# A nanobody on the helices of a bacterial terminase

The starting design was a 112-residue nanobody modelled against a bacterial terminase, possibly just one domain of it. Its CDR loops and part of its framework lay across a mostly helical surface. All structures and binding effects here, however plausible, were computed rather than measured.

Target: MSLADEVKELTGGRSVSAFDRVAVETVAALSYRLKEARLVLEEEGCVVDGRPHPATEVEARCSAELRGWVRSRPDLFGEQKSSGPSGLRKFEPKIV

Starting nanobody: EVQLVESGGGLVQAGGSLRLSCVASGITVSTSFLAWYRQPPGNERDWVATIDGSSIDYADSVKGRFTVSRDNAKNTLYLQMNSLEPEDTATYYCWDALNLIWGQGTLVTVSS

The predicted pose of the binder on its target:
């Protein structure tokens, strides 16, 4: 599934401004990276050789940025009034 | 499969309290990025609160009245709503930001 297809799924196929399209793509990327960082930390631990695992910084940054987007742009998340959100999104592995 | 199921909605008088539940399966609420949203009748969806790890944020309109919490043993996210106002009338949804999955929603009606 292409990035364009993932954006279409997130927006429900609605036409969006160029800025809103970039915002949706940014949110999807942050969500993906946060999940990936958490899986790595679960498997490898947050401390390696007495130092923070590099994924801890990815996790912290992505969490903070995503929280900012959620707070400032709630309209970007399943905005369709009557859509059934449970079938709207499953974040799928990137196909690039 | 990831699922989120909300419950606890209903009719309540202004000034009253209600606790919503969001039971999760396929994820662990303690390590998930979760949020509450609400959609008033005929209006756009509004953000209510976010919880990720120890970070909890609230919309200004609910701060001091609503509280988010988790019960890890029951894998459940809660929204305690106090001092309810008619403007809080909405369908409330829980949302998992990591899987981009919504619950089905639970209706809260606050009568004046």
């Amino acid at each position: 599934m292409s990035l364009a297809d993932e954006v279409k799924e997130l927006t429900g196929g609605r036409s969006v401004s160029a800025f809103d399209r970039v915002a949706v793509e940014t949110v999807a990327a942050l969500s993906y990276r946060l999940k990936e960082a958490r899986l790595v930390l679960e498997e490898e631990g947050c401390v390696v050789d007495g130092r923070p695992h590099p994924a801890t910084e990815v996790e912290a940054r992505c969490s903070a940025e995503l929280r900012g987007w959620v707070r400032s742009r709630p309209d970007l998340f399943g905005e369709q009034k009557s859509s059934g959100p449970s079938g709207l999104r499953k974040f799928e592995p990137k196909i690039v | 499969e990831v699922q989120l199921v909300e419950s606890g909605g209903g009719l309540v008088q202004a000034g009253g309290s209600l606790r919503l539940s969001c039971v999760a399966s396929g994820i662990t609420v303690s390590t998930s990025f979760l949020a509450w949203y609400r959609q008033p009748p005929g209006n756009e969806r509004d953000w209510v609160a976010t919880i990720d790890g120890s970070s909890i944020d609230y919309a200004d309109s609910v701060k001091g009245r609503f509280t988010v919490s988790r019960d890890n043993a029951k894998n459940t996210l809660y929204l305690q709503m106090n001092s309810l106002e008619p403007e809080d009338t909405a369908t409330y949804y829980c949302w998992d930001a990591l899987n981009l999955i919504w619950g089905q929603g639970t209706l809260v009606t606050v009568s004046s």

Numbering runs sequentially along each chain, without an antibody scheme. The binder's Phe33 and Trp47 rested against target Val70 and its neighbors, while Asp52 and Asp57 formed salt bridges with target Arg38 and Arg71. In CDR3, Leu98 lay against target Leu34 and Lys35. Each mutant was built on the incumbent, the best design so far, and compared with it.

## The loops facing the target's arginines

On this prediction, D57N/I101Y weakened binding. No reliable pose emerged. Asparagine lacks the charge that paired CDR2's Asp57 with target Arg71, a plausible cost, though the edit at Ile101, which had no steady contact, may also have mattered.

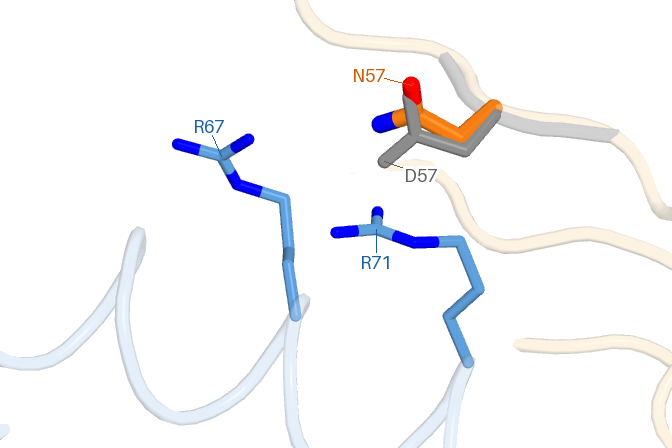
D57N near target Arg67 and Arg71, overlaid on the earlier pose, with the old side chain gray, the new one orange and target residues blue. Each close-up shows one of several predicted models, with close polar atoms joined by dashes; the text counts only contacts that most of the models share.

D57E/L98I disfavored binding in the model. Glu57 kept the bridge to target Arg71, and Ile98 added target Arg38 to its neighbors. The pose shifted, with Asp52 gaining a bridge to target Arg67 and Trp47 leaving target Pro74. These contacts did not clearly explain the decline.

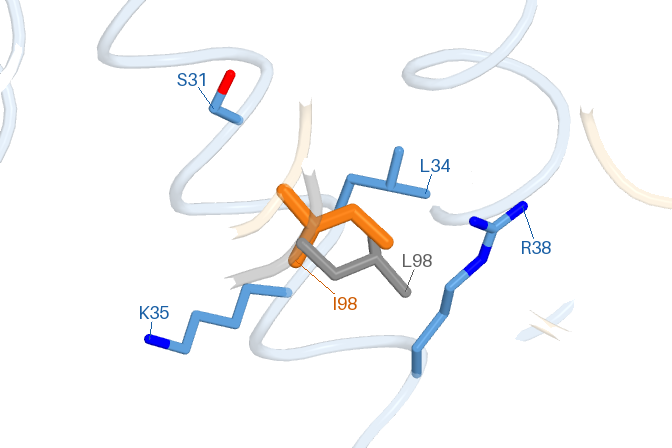
L98I beside target Ser31, Leu34, Lys35 and Arg38.

Between the incumbent and D52N/D57R/I101W, the incumbent was by far the better predicted binder. The mutant could not be placed with confidence. It removed both CDR2 acids and put a positive charge where Asp57 had faced target Arg71, which probably invited repulsion.

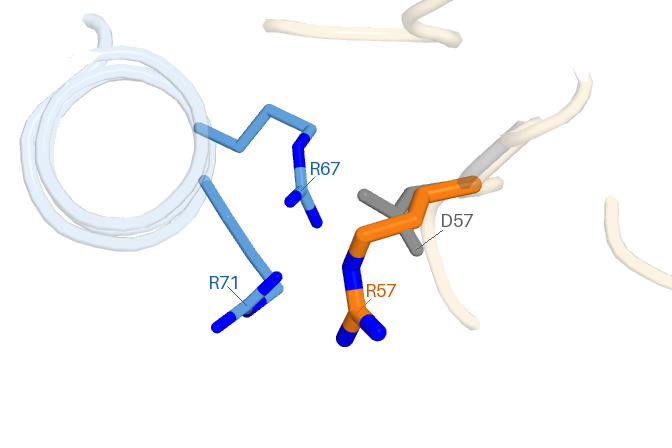
D57R overlaid on the earlier pose, near target Arg67 and Arg71.

With T31I/F33I/A97P, the binder was predicted to hold less firmly, and its pose was uncertain. Phe33 in CDR1 had covered target Leu66, Arg67 and Val70, a broad surface for the smaller isoleucine. Proline may also have disturbed the backbone through which Ala97 hydrogen-bonded to target Ser31.

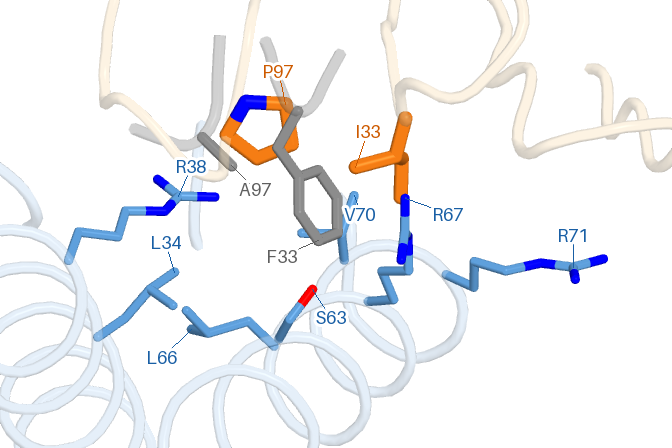
F33I and A97P among target Leu34, Arg38, Leu66, Arg67 and Val70.

## CDR3 and its surroundings

As for S32F/N99D, the model had it binding more tightly, making it the incumbent. In CDR3, Asp99 turned a hydrogen bond with target Lys35 into a salt bridge, while Phe32, like the serine before it, only grazed target Arg38. A shift in pose brought binder Val29 against target Lys35, Arg38 and Leu39, but cost contacts at Trp47, Asp52 and Ser55. Either edit could have driven the gain.

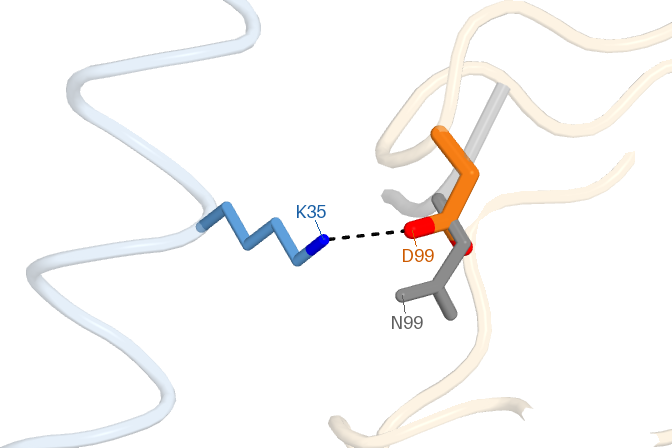
N99D beside target Lys35.

According to the prediction, A97L/D99N/L100I made the binder better at holding the target, and all three edits were kept. Leu97 replaced alanine's backbone hydrogen bond with packing against target Val27 and Leu66. Position 100 moved from target Ser31 to Glu6, Glu9 and Leu10. In the shifted pose, Asn99 had no steady partner and Val29 let go, while Tyr37 and Trp47 engaged target Pro74 and Thr50 met target Arg67. Burying more nonpolar surface plausibly outweighed the lost salt bridge.

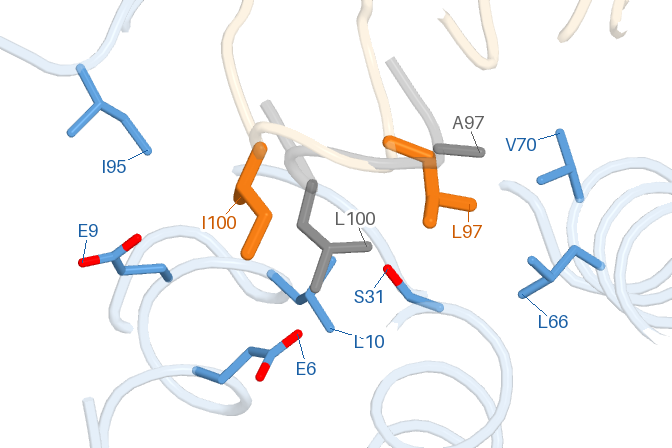
L100I and A97L with target Glu6, Glu9, Leu10, Ser31 and Leu66.

S55Q/L97Y was predicted to make binding much weaker. The model found no convincing placement. Tyrosine may have been too bulky and polar for Leu97's spot by target Val27 and Leu66, though glutamine also lengthened a CDR2 side chain already touching target Arg67.

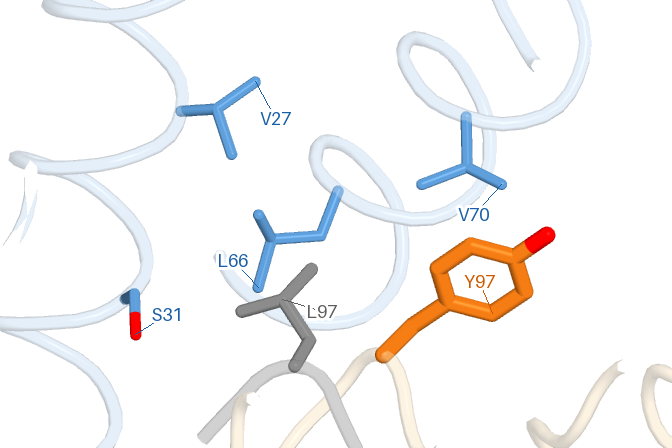
L97Y near target Val27, Ser31, Leu66 and Val70.

S55L/D57P/L98R strongly disfavored modelled binding and left the pose unresolved. Proline removed an acid that by then bridged both target Arg67 and Arg71. Arginine put a positive charge where Leu98 had nestled against target Ser31, Leu34 and Lys35. Either could have hurt, as could the larger residue at 55.

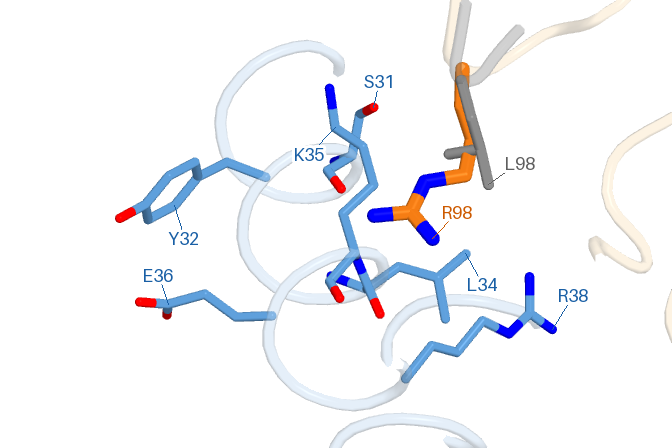
L98R overlaid on the earlier pose, near target Ser31, Leu34, Lys35 and Arg38.

Against T31S/L97E, the incumbent was much the stronger predicted binder. The mutant had no trustworthy pose. Binder Thr31 had only brushed target Arg38, so the likelier culprit was glutamate, whose charge would be costly to bury against target Val27 and Leu66.

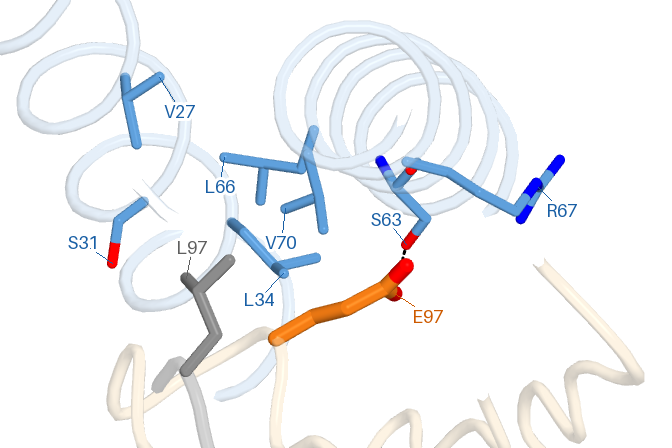
L97E among target Val27, Ser31, Leu34, Leu66 and Val70.

With D52Y/L97F, the computed hold was far looser, with no dependable arrangement. Tyrosine gave up the acid that had bridged target Arg38 and hydrogen-bonded to target Ser63. Phenylalanine kept position 97 nonpolar, but its rigid ring may have fitted poorly.

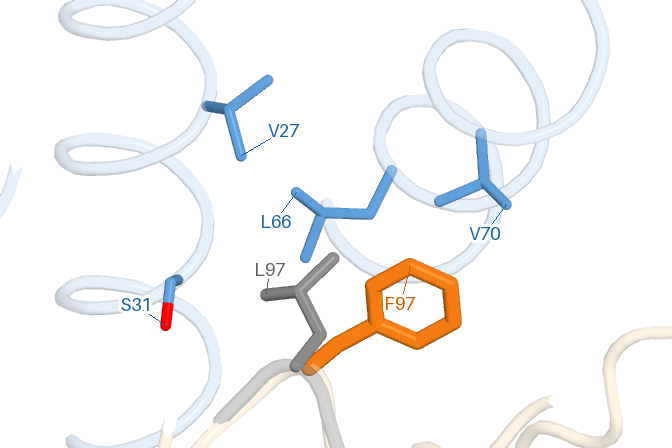
L97F overlaid on the earlier pose, near target Val27, Ser31, Leu66 and Val70.

## Around CDR1 and CDR2

F32S/I56L came out binding more tightly in the model and became the incumbent. Position 32 still only skimmed target Arg38, and neither residue at 56 made steady contact. Nearby, Tyr58's backbone and framework Asp60 engaged target Arg71, while Asp57 lost its bridge to target Arg67. Any benefit seemed indirect, perhaps through loop shape.

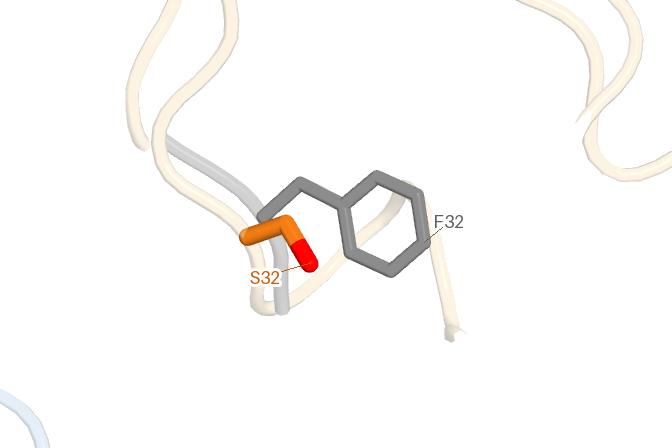
F32S, with no target residue close enough to be drawn.

By the prediction, F33G/G53Y made the binder far worse at holding on. Its position became uncertain. Glycine stripped away the ring covering target Leu66, Arg67 and Val70, while tyrosine added bulk where Gly53 had just reached target Arg38.

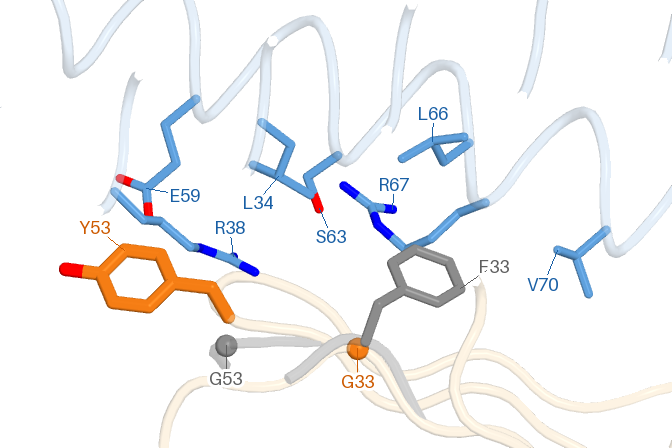
F33G and G53Y overlaid on the earlier pose, near target Arg38, Ser63, Leu66, Arg67 and Val70.

T50I/L97F sharply weakened predicted binding, again without a credible pose. Thr50 had rested against target Arg67, and isoleucine removed its hydroxyl. This second setback with Phe97 suggested a poor fit by target Val27 and Leu66, although that edit was never tried alone.

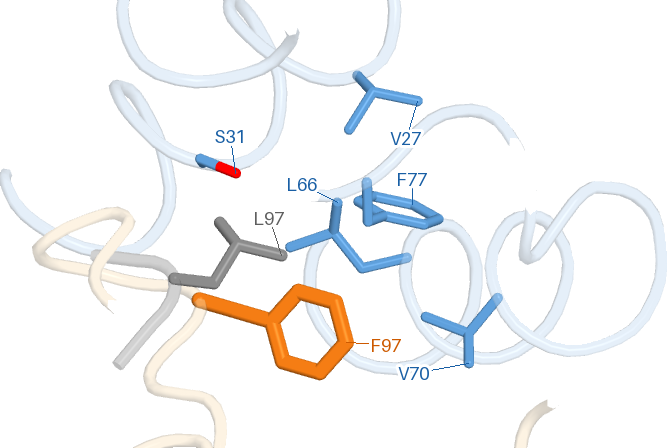
L97F near target Val27, Ser31, Leu66, Val70 and Phe77.

## CDR3 packing and the Arg67–Arg71 helix

L97A/I100L heavily disfavored binding in the calculation. Ala97 traded the packing on target Val27 and Leu66 for its old hydrogen bond to target Ser31. Leu100 left target Glu6, Glu9 and Leu10 and hardly reached Ser31. Asn99 regained target Lys35, but Tyr37 and Tyr58 lost backbone-mediated hydrogen bonds. This reversal showed that Leu97 and Ile100 mattered as a pair, without separating their shares.

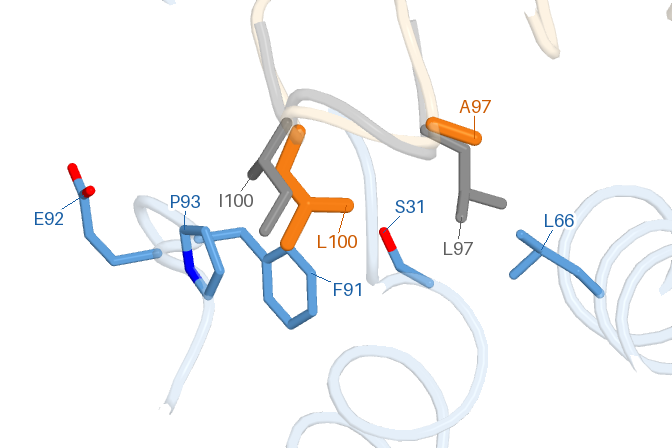
I100L and L97A near target Ser31 and Leu66, with the old binder laid onto the new pose.

Of the incumbent and L98R/I100G, the model much preferred the incumbent. The mutant found no well-defined seat. Glycine removed the side chain lying on target Glu6, Glu9 and Leu10, and arginine again risked repelling target Lys35.

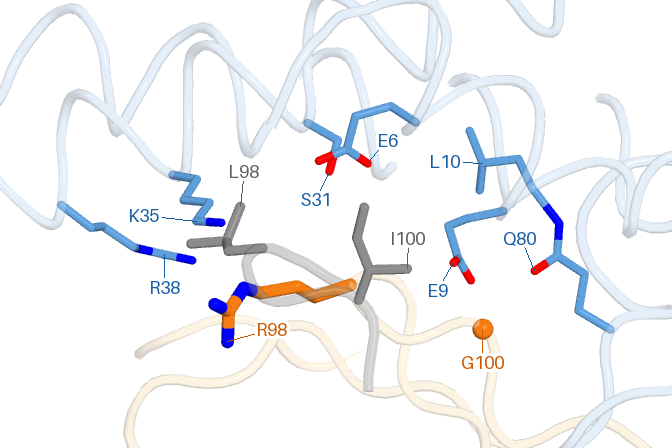
L98R and I100G with target Glu6, Glu9, Leu10, Lys35 and Arg38.

With S55A/D57E, the binder was predicted to hold about as firmly, and the incumbent stayed. Ala55 still touched target Arg67 but could not hydrogen-bond to it. The longer Glu57 bridged both target Arg67 and Arg71, while Tyr58 and Asp60 released Arg71. Gains and losses apparently cancelled.

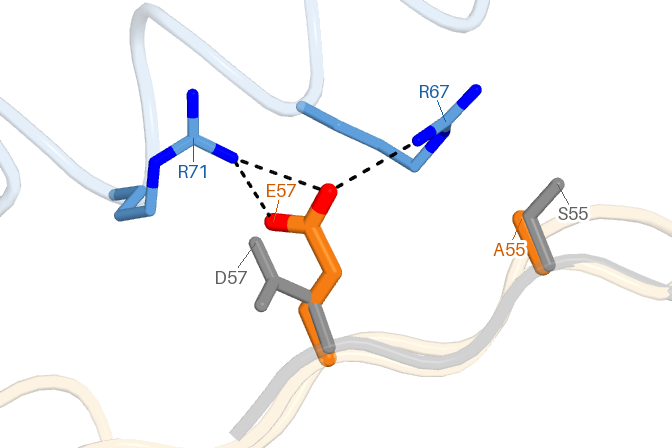
D57E and S55A beside target Arg67 and Arg71.

## The whole interface

The best design differed from the start by I56L/A97L/L100I. It had a confidently modelled interface and was predicted to bind far better.

Final nanobody: EVQLVESGGGLVQAGGSLRLSCVASGITVSTSFLAWYRQPPGNERDWVATIDGSSLDYADSVKGRFTVSRDNAKNTLYLQMNSLEPEDTATYYCWDLLNIIWGQGTLVTVSS

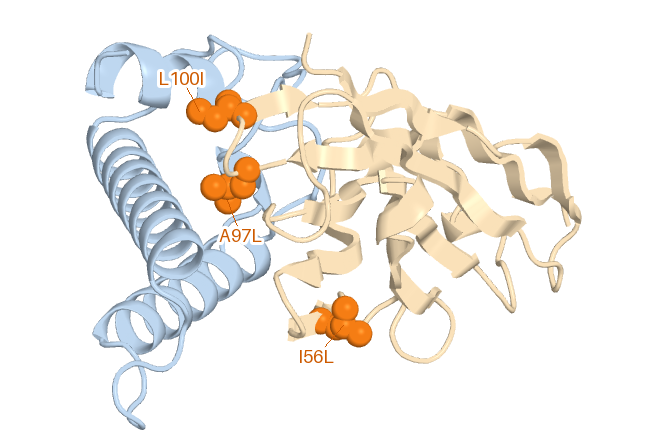
The final complex, target pale blue and binder pale orange, with side chains that differ from the start as orange spheres.

The predictions favored an aliphatic CDR3: Leu97 against target Val27 and Leu66, Leu98 against target Leu34 and Lys35, and Ile100 against target Glu6, Glu9 and Leu10. Around it, the favored design kept aromatics, with Phe33, Tyr37, Trp47, Trp95 and Trp102 covering the target from Leu66 to Gly78. It answered target Arg38 with Asp52, and target Arg71 with Asp57 and Asp60, although glutamate at 57 was tolerated alongside Ala55.

Since edits always came in groups, the cautions are inferences. The predictions argued against aromatic, charged or very small residues at 97, shrinking Phe33 or Ile100, removing the CDR2 acids, and placing arginine at 57 or 98, opposite the target's own positive charges.